# Nanobody design against an SCP domain-containing protein

The target is an SCP domain-containing protein from Halorubrum sp. 48-1-W.

Target sequence: MTASVGAVMNRRSALVVGATALAGCLAEADRGHQPREAEAEAHELINDARTEAGVAPVDVTDALTSAAREHSRDMLAREYYSHTTPEGDDASDRAGCSAGEILHRGEAGRMKNEGGDGVWYTYRPEELAGYVVEGWTLSSRHREILEAPRWQGVGVGVAIGDDDRFFATAVFC

Starting nanobody, numbered sequentially along the chain: QVQLVESGGGLVQVGGSLRLSCVVSGSIFSTLIIGWYRQAPGKRREMVADITHRGRTYYAGSVKGRFTISRDNAKKTSYLQMNNVKPEDTGVYYCRLGYIKDYWGQGTQVTVSS

Structure prediction before any mutation:
């Protein structure tokens, strides 16, 4: 999402640690989350995994994308992690078809190894998408859904909160 | 067993060039992101460059325009071409495969001397 287009007012240049960070020069780094771009990259990675498995690629549809985005946003907003909403609606209800669904959650833009071990970023759309799709392919249950030959379409929805929590949904029909 | 083996490090003069290689075995390669990271003495390990399975590249600002990452899926190998090297490029260079299993190589030392 390019919601940060308007006037560029603030940028946080670094995560500040230690006493020197208190000199009043703390700046919020511009994390610039791009969930729409991550959705598109995830679709490409899904089709790469399907092609590697010898099955046909799936096309993005607006209906499945809307269903996936809605679910990811709902899980973020209402703080649950399930194929089923609190009201009992499942992926097929949201998609309007006999759907398959896979889910992922995590924290975007994670700093690791501050003591010199390294820095991990998932703010770039290709990193977030790679992290999500890798998780799906490492789980045999998720991979089975992702690579099932019966699907013709897919929608990917990514929701990222102000605290960098994210939810990702892929819905297949 | 997944193994990542870096090679090509060594001593290089300021302004010179080096080419690093990372050969991967024991894992699928073509659908995973591969990246290069470096750790300078007394500093934290930092990202240098990533290349996605589709060949899309990303670079740290400090190396953009001087370094080029590439991959050869048939050989399960990534390359980092380092041109116009600077003293601050000194460090141990590591390759990384994937995000979740987090496979790393042993590293190869690059030392830039004046």
């Amino acid at each position: 999402m390019t919601a940060s287009v308007g006037a560029v007012m603030n940028r946080r240049s670094a995560l500040v640690v230690g006493a020197t960070a208190l000199a009043g020069c703390l700046a919020e780094a511009d994390r610039g989350h791009q969930p729409r771009e991550a959705e598109a990259e995830a679709h490409e990675l899904i089709n790469d995994a399907r092609t590697e498995a010898g099955v046909a690629p799936v096309d993005v549809t607006d209906a499945l994308t809307s269903a996936a985005r809605e679910h990811s946003r709902d899980m973020l907003a209402r703080e649950y992690y399930s194929h089923t909403t609190p009201e009992g609606d499942d992926a097929s209800d949201r998609a309007g078809c006999s759907a398959g669904e896979i889910l992922h959650r995590g924290e975007a833009g994670r700093m690791k190894n501050e003591g010199g071990d390294g820095v991990w970023y998932t703010y770039r759309p290709e990193e977030l998408a790679g992290y999500v799709v890798e998780g799906w392919t490492l789980s045999s249950r998720h991979r089975e859904i992702l690579e099932a030959p019966r699907w013709q379409g897919v929608g990917v929805g990514v929701a990222i909160g102000d605290d960098d929590r994210f939810f990702a949904t892929a819905v297949f029909c | 067993q997944v193994q990542l083996v870096e090679s090509g490090g060594g001593l290089v003069q300021v302004g010179g060039s080096l080419r690093l290689s990372c050969v991967v075995s024991g894992s699928i390669f073509s659908t995973l992101i591969i990246g290069w990271y470096r750790q300078a003495p007394g500093k934290r390990r930092e990202m240098v460059a990533d290349i996605t399975h589709r060949g899309r590249t990303y670079y740290a600002g400090s190396v953009k325009g001087r370094f080029t990452i590439s991959r050869d899926n048939a050989k399960k190998t990534s390359y980092l071409q380092m041109n116009n090297v600077k003293p601050e490029d000194t460090g141990v260079y590591y390759c990384r495969l994937g995000y979740i299993k987090d496979y790393w190589g042993q590293g190869t030392q690059v030392t830039v001397s004046s």

Every structure and outcome here is a model's prediction, and nothing has been measured in the lab.

## CDR3 and its neighbouring loops

Step 1 makes I100Y in CDR3 of the starting nanobody, which the model cannot place reliably, so I100 has no assignable contacts. The variant ranks better and becomes the template. Y100 lies against target H104, Y131, E134 and G135, and its backbone hydrogen-bonds to E134. A flat aromatic ring probably covers this patch better than a branched isoleucine, helped by the room that G135 leaves on the helix surface.

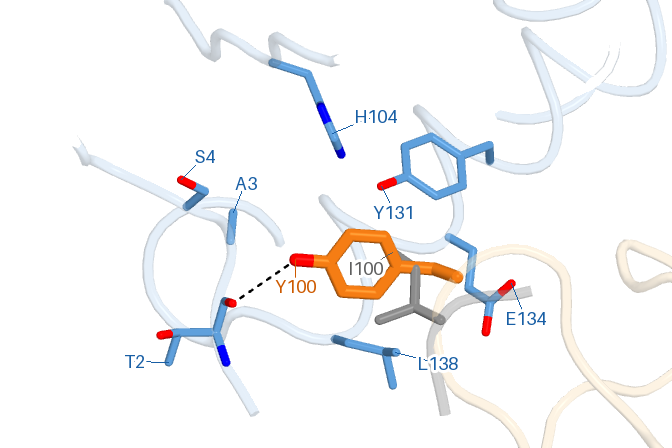
Close-up of I100Y near target H104, Y131, E134 and L138, with the old side chain gray, the new one orange and target residues blue. Here and below, any dashes link polar atoms that lie close in one sampled model; only those that persist from model to model count as bonds in the text.

Step 2 tries L32Q in CDR1, where the leucine rests on target E134. Predicted affinity is about the same, and the template keeps L32. Glutamine rests on E134 too, suggesting that this contact needs some bulk but not necessarily a hydrophobic side chain.

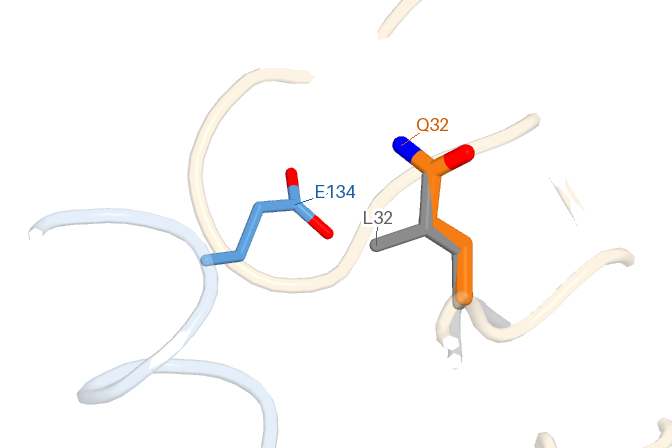
L32Q beside target E134.

Step 3 combines R56T in CDR2 with D102W in CDR3. R56 sits close to the like charge of target R124, while D102 only grazes target G118. The pair is predicted to bind more tightly, and both substitutions enter the template. In a shifted pose, T56 hydrogen-bonds to target E126 and W102 brushes target N113. Relief of the repulsion between arginines is a plausible reason, but this step cannot divide the credit.

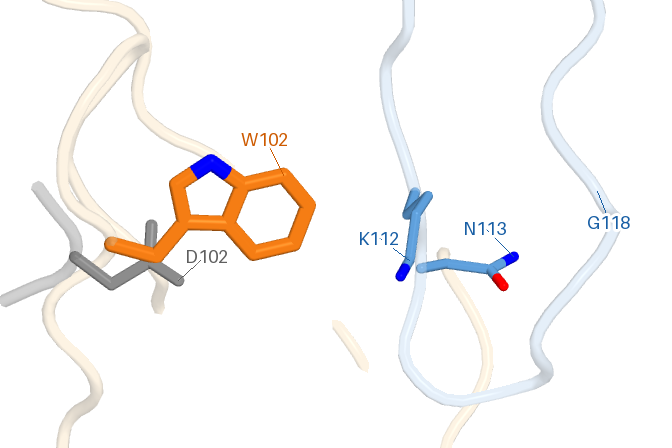
D102W with target K112, N113 and G118.

## CDR3 along the target helix

Step 4 makes Y99L. The tyrosine lies across target E127, G130 and Y131, with a backbone hydrogen bond to E134. The modelled interaction gets much weaker, so Y99 stays. Leucine keeps the backbone bond and touches target W120 and Y131, but leaves E127 and G130. As the pose moves, binder T52 and R54 lose contacts with target E126, although S30 and Y58 find new hydrogen bonds. The tyrosine ring seems to seat the nanobody in a way that also positions CDR2.

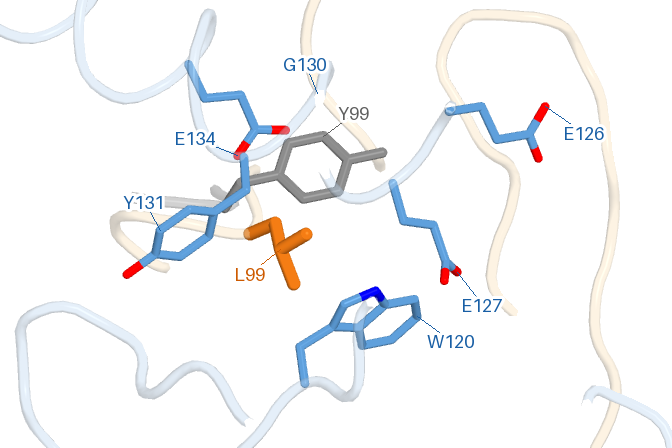
Y99L among target W120, E127, G130, Y131 and E134.

Step 5 pairs R54N with Y100N. In CDR2, R54 forms a salt bridge with target E41 and leans on E126, while Y100 covers target H104, Y131, E134 and G135. This variant ranks far worse and is set aside. N54 hardly reaches either glutamate. N100 hydrogen-bonds to Y131 and keeps the backbone bond to E134, but covers much less surface, and the pose changes. Losing the salt bridge, the ring or both could account for the drop.

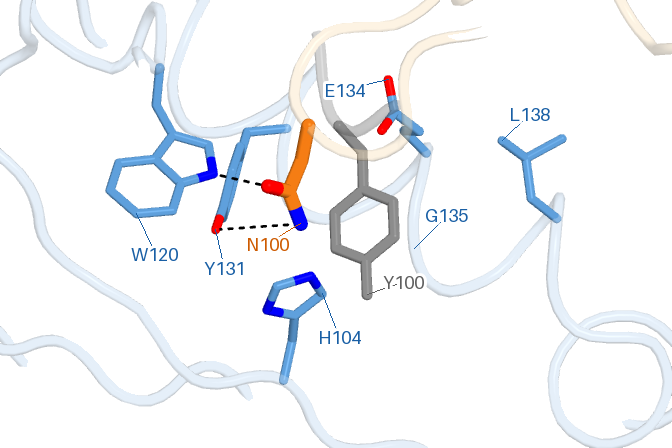
Y100N with target H104, Y131, E134 and G135.

Step 6 tests Y99H, replacing the ring that spans target E127, G130 and Y131. By the model, the variant is far less likely to bind, and the template is unchanged. No reliable pose emerges, so there are no new contacts to inspect. A smaller, more polar ring apparently cannot stand in for tyrosine.

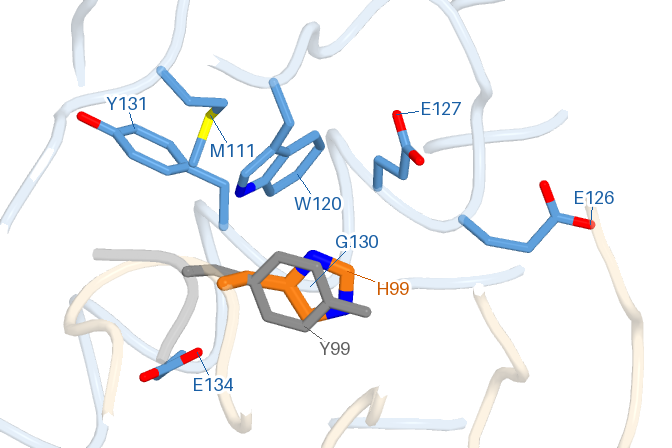
Y99H near target W120, E127, G130, Y131 and E134.

Step 7 makes W102Q and Y103K together. These CDR3 residues make only glancing contact, W102 with target N113 and Y103 with target L138. Predicted affinity falls sharply, and both aromatics are retained. The model cannot settle on a placement for the variant. Such light contacts do not explain so large a loss; one or both rings may help shape the loop.

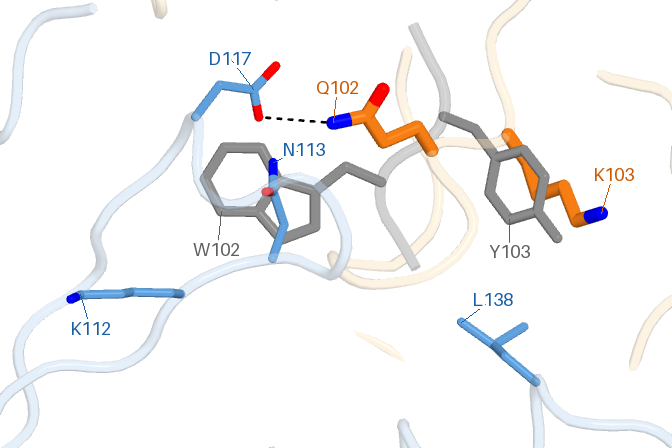
W102Q and Y103K with target K112, N113, D117 and L138.

Step 8 tries Y100R at the patch formed by target H104, Y131, E134 and G135. It is predicted to bind more weakly, so the template keeps its tyrosine. In a shifted pose, arginine hydrogen-bonds to H104, still lies on the other residues and preserves the backbone bond to E134. A positive charge might seem well suited to that glutamate, but no salt bridge appears. The patch probably prefers a rigid aromatic face to a flexible chain.

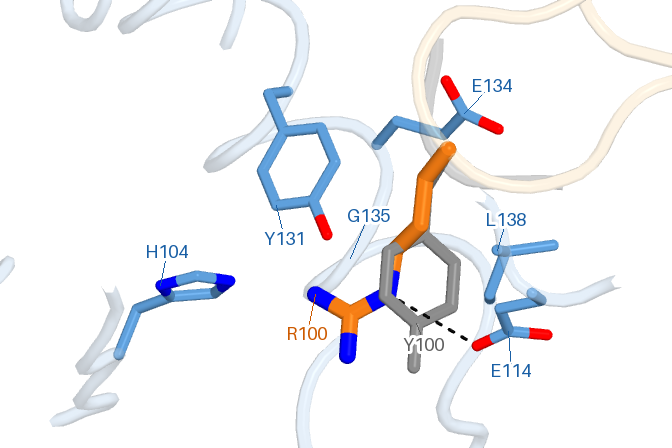
Y100R near target H104, Y131, E134 and G135, with the old binder laid onto the new pose.

Step 9 makes Y99W, changing the residue over target E127, G130 and Y131 to a larger aromatic. The variant ranks much worse and is dropped. Tryptophan touches target E126, E127, G130 and E134 but no longer Y131. Binder T52 and H53 lose their hydrogen bonds to target E126 and E41, while R54 and Y58 gain polar contacts. With both smaller and larger replacements faring badly, the site appears to select for the particular shape of tyrosine.

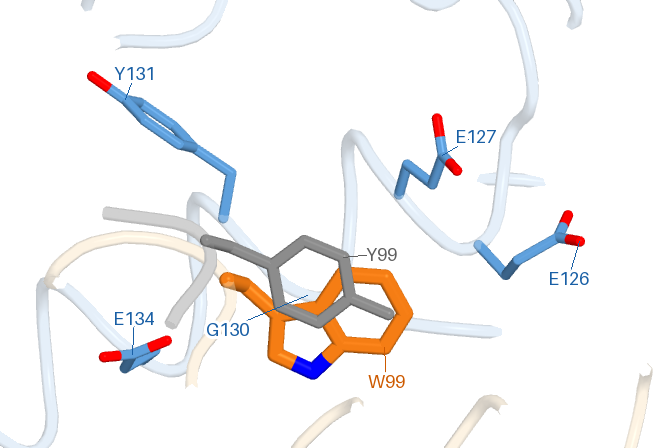
Y99W against target E126, E127, G130, Y131 and E134.

## CDR2 and the base of CDR3

Step 10 tests R54K, where arginine pairs with target E41 and rests on E126. The modelled interaction is essentially unchanged, and R54 remains in the template. Lysine keeps these contacts and adds a salt bridge to target E44, while binder H53 loses its hydrogen bond to E41. Either long, positive side chain seems to suit this acidic cluster.

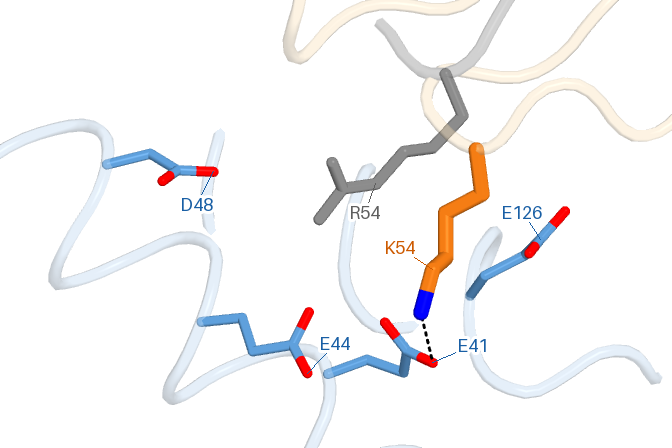
R54K among target E41, E44, D48 and E126.

Step 11 makes R96L at the base of CDR3, where the arginine has no consistent contact with the target. Predicted affinity rises, and this variant becomes the template. Leucine has no consistent contact either, but the pose shifts. Binder R45 now meets target M9, Y99 meets target W120, and Y58 trades a hydrogen bond to target R124 for packing on R12. The effect looks indirect: removing a positive charge may let this face of the nanobody approach target R11 and R12.

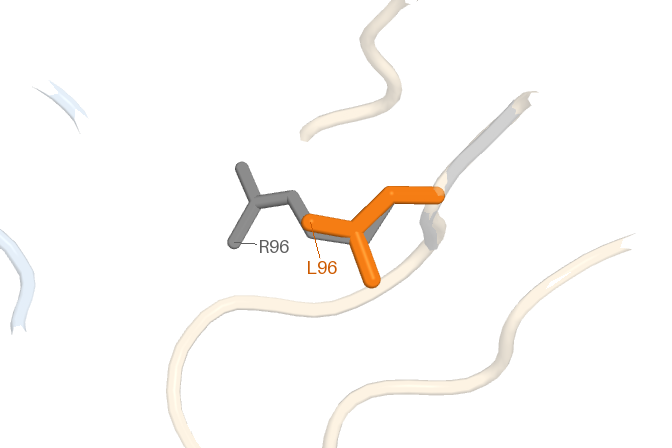
R96L with the old binder laid onto the new pose and no target residue close enough to be drawn.

## The length of CDR3

Step 12 tries G98N at a glycine that only skims target W120 and E134. The variant is far less likely to bind, by the model, so G98 is kept. The complex no longer has a dependable pose. There may be no room for a side chain here, or the loop may need backbone angles that come most easily to glycine.

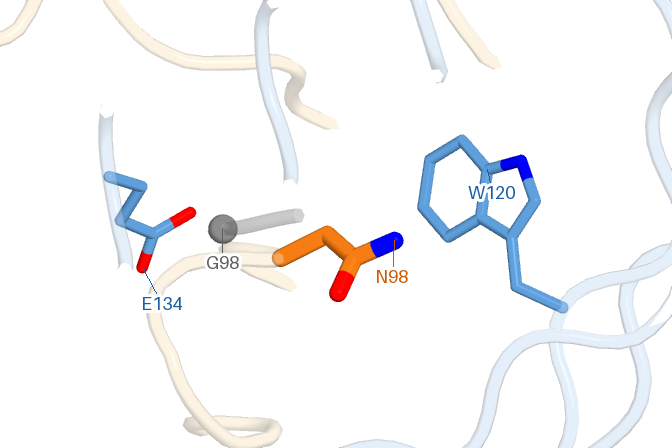
G98N near target W120 and E134, with the variant laid onto the earlier design's pose.

Step 13 combines R54K with W102D. In the current template, R54 pairs with target E41 and E44 and touches E126, and W102 is nestled among target M9, N113, G118, V119 and W120. The modelled interaction gets far weaker, and neither substitution is adopted. K54 keeps the salt bridges, though it leaves E126, whereas D102 just brushes target N113, G115 and G116. The pose moves, and binder R45 loses target M9. Since R54K alone made little difference on an earlier template, W102D is the likelier cause, as a small charged group cannot replace the broad packing of an indole.

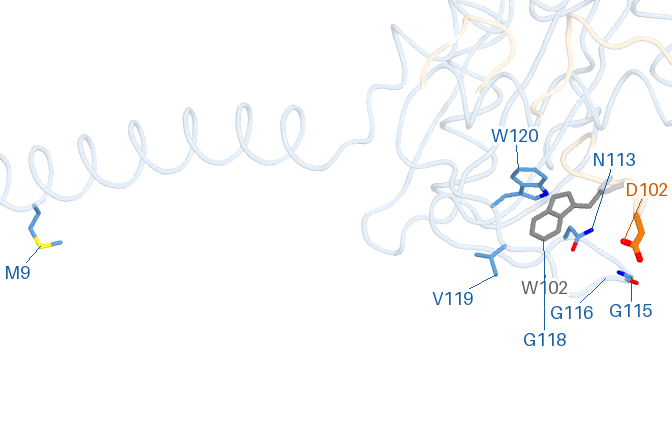
W102D with target M9, N113, G118, V119 and W120.

Step 14 makes Y99V, at a tyrosine that now touches target W120 as well as E127, G130 and Y131. It is predicted to bind much more weakly, and Y99 stays. Of these partners valine reaches only Y131, though its backbone still bonds to target E134. As with leucine, the pose shifts and binder T52 and R54 lose their hold on target E126. The backbone bond alone seems unable to keep the nanobody seated.

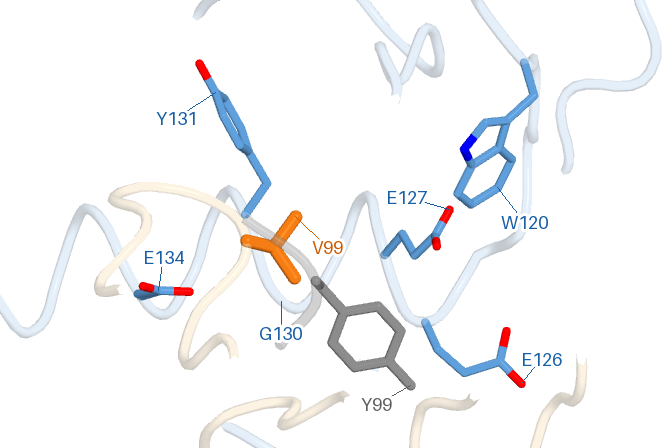
Y99V among target W120, E127, G130, Y131 and E134.

Step 15 tests G98T, at the glycine lying lightly against target W120 and E134. The variant ranks far worse, leaving the template as it is. As with asparagine, the model finds no trustworthy placement. The matching results suggest that even a modest side chain crowds the interface or distorts the loop.

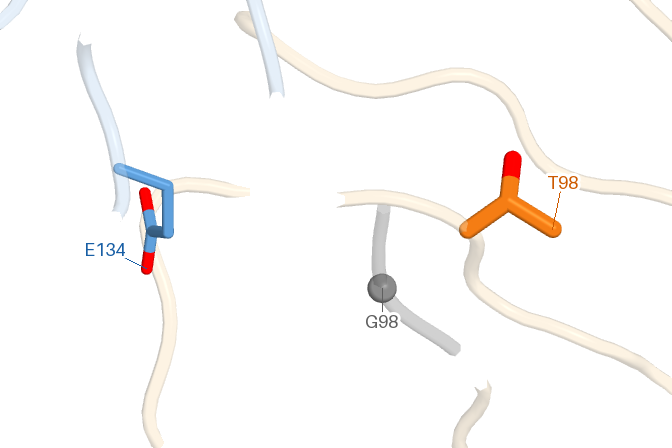
G98T beside target E134.

## CDR2 at the acidic end of the helix

Step 16 makes T52N. The threonine hydrogen-bonds to target E126 and rests against E126 and E127. The modelled interaction gets stronger, and the substitution is carried forward. Asparagine hydrogen-bonds to both glutamates, probably because its amide reaches further and can donate to both. Elsewhere, binder Y37 meets target R11 and the Y99 backbone bonds to target W120, while T56 gives up its bond to E126.

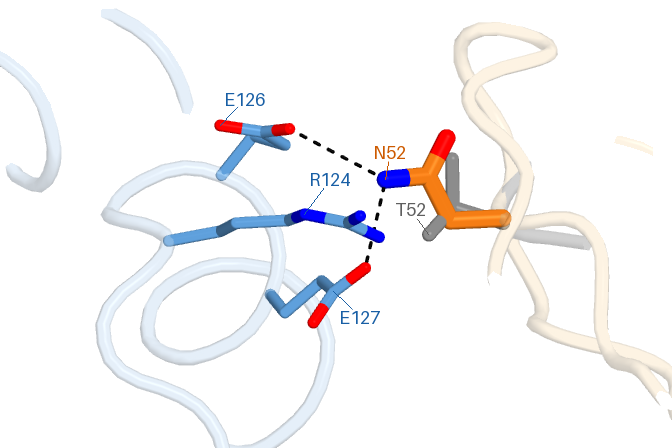
T52N with target R124, E126 and E127.

## The whole interface

The best design carries T52N, R56T, R96L, I100Y and D102W. It ranks far better than the starting nanobody, and the model is confident in its interface.

Final sequence: QVQLVESGGGLVQVGGSLRLSCVVSGSIFSTLIIGWYRQAPGKRREMVADINHRGTTYYAGSVKGRFTISRDNAKKTSYLQMNNVKPEDTGVYYCLLGYYKWYWGQGTQVTVSS

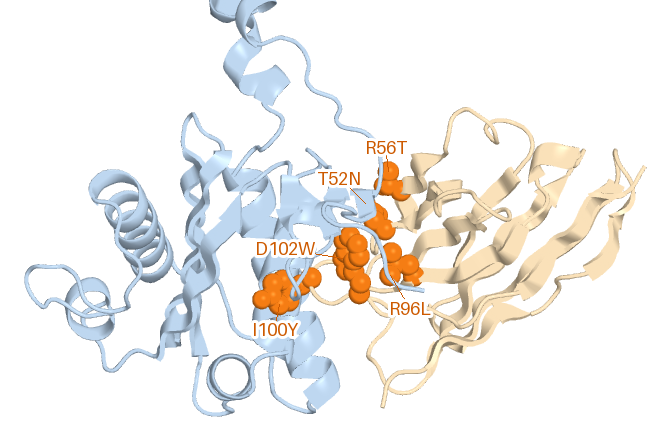
The final complex, with the target pale blue, the binder pale orange and side chains that differ from the start as orange spheres.

The predictions favor an aromatic CDR3 laid against the target helix that runs through E126 to L138. Binder position 99 wants tyrosine over target W120, E127, G130 and Y131; leucine, valine, histidine and tryptophan all rank far worse. Position 100 favors tyrosine over target H104, Y131 and G135, and position 98 favors glycine. The backbones of binder residues 99 to 101 hydrogen-bond to target E134. Binder W102 packs among target M9, R11 and G118 to W120, although it was never changed alone.

In CDR2, the predictions favor hydrogen-bond donors and positive charge facing the target's glutamates: asparagine at 52 for E126 and E127, and arginine or lysine at 54 for E41 and E44. Near the target's arginines, uncharged residues appear preferable, with L96 ending up against R11 and threonine replacing the R56 that lay near R124. Binder framework residues Y37, R45, M47 and W104 complete the contact with target M9, R11 and R12, but are untested. Position 32 accepts leucine or glutamine.

The model's results argue against adding a side chain at 98, trading the CDR3 aromatics for small or charged residues, and placing positive charge opposite the target's arginines.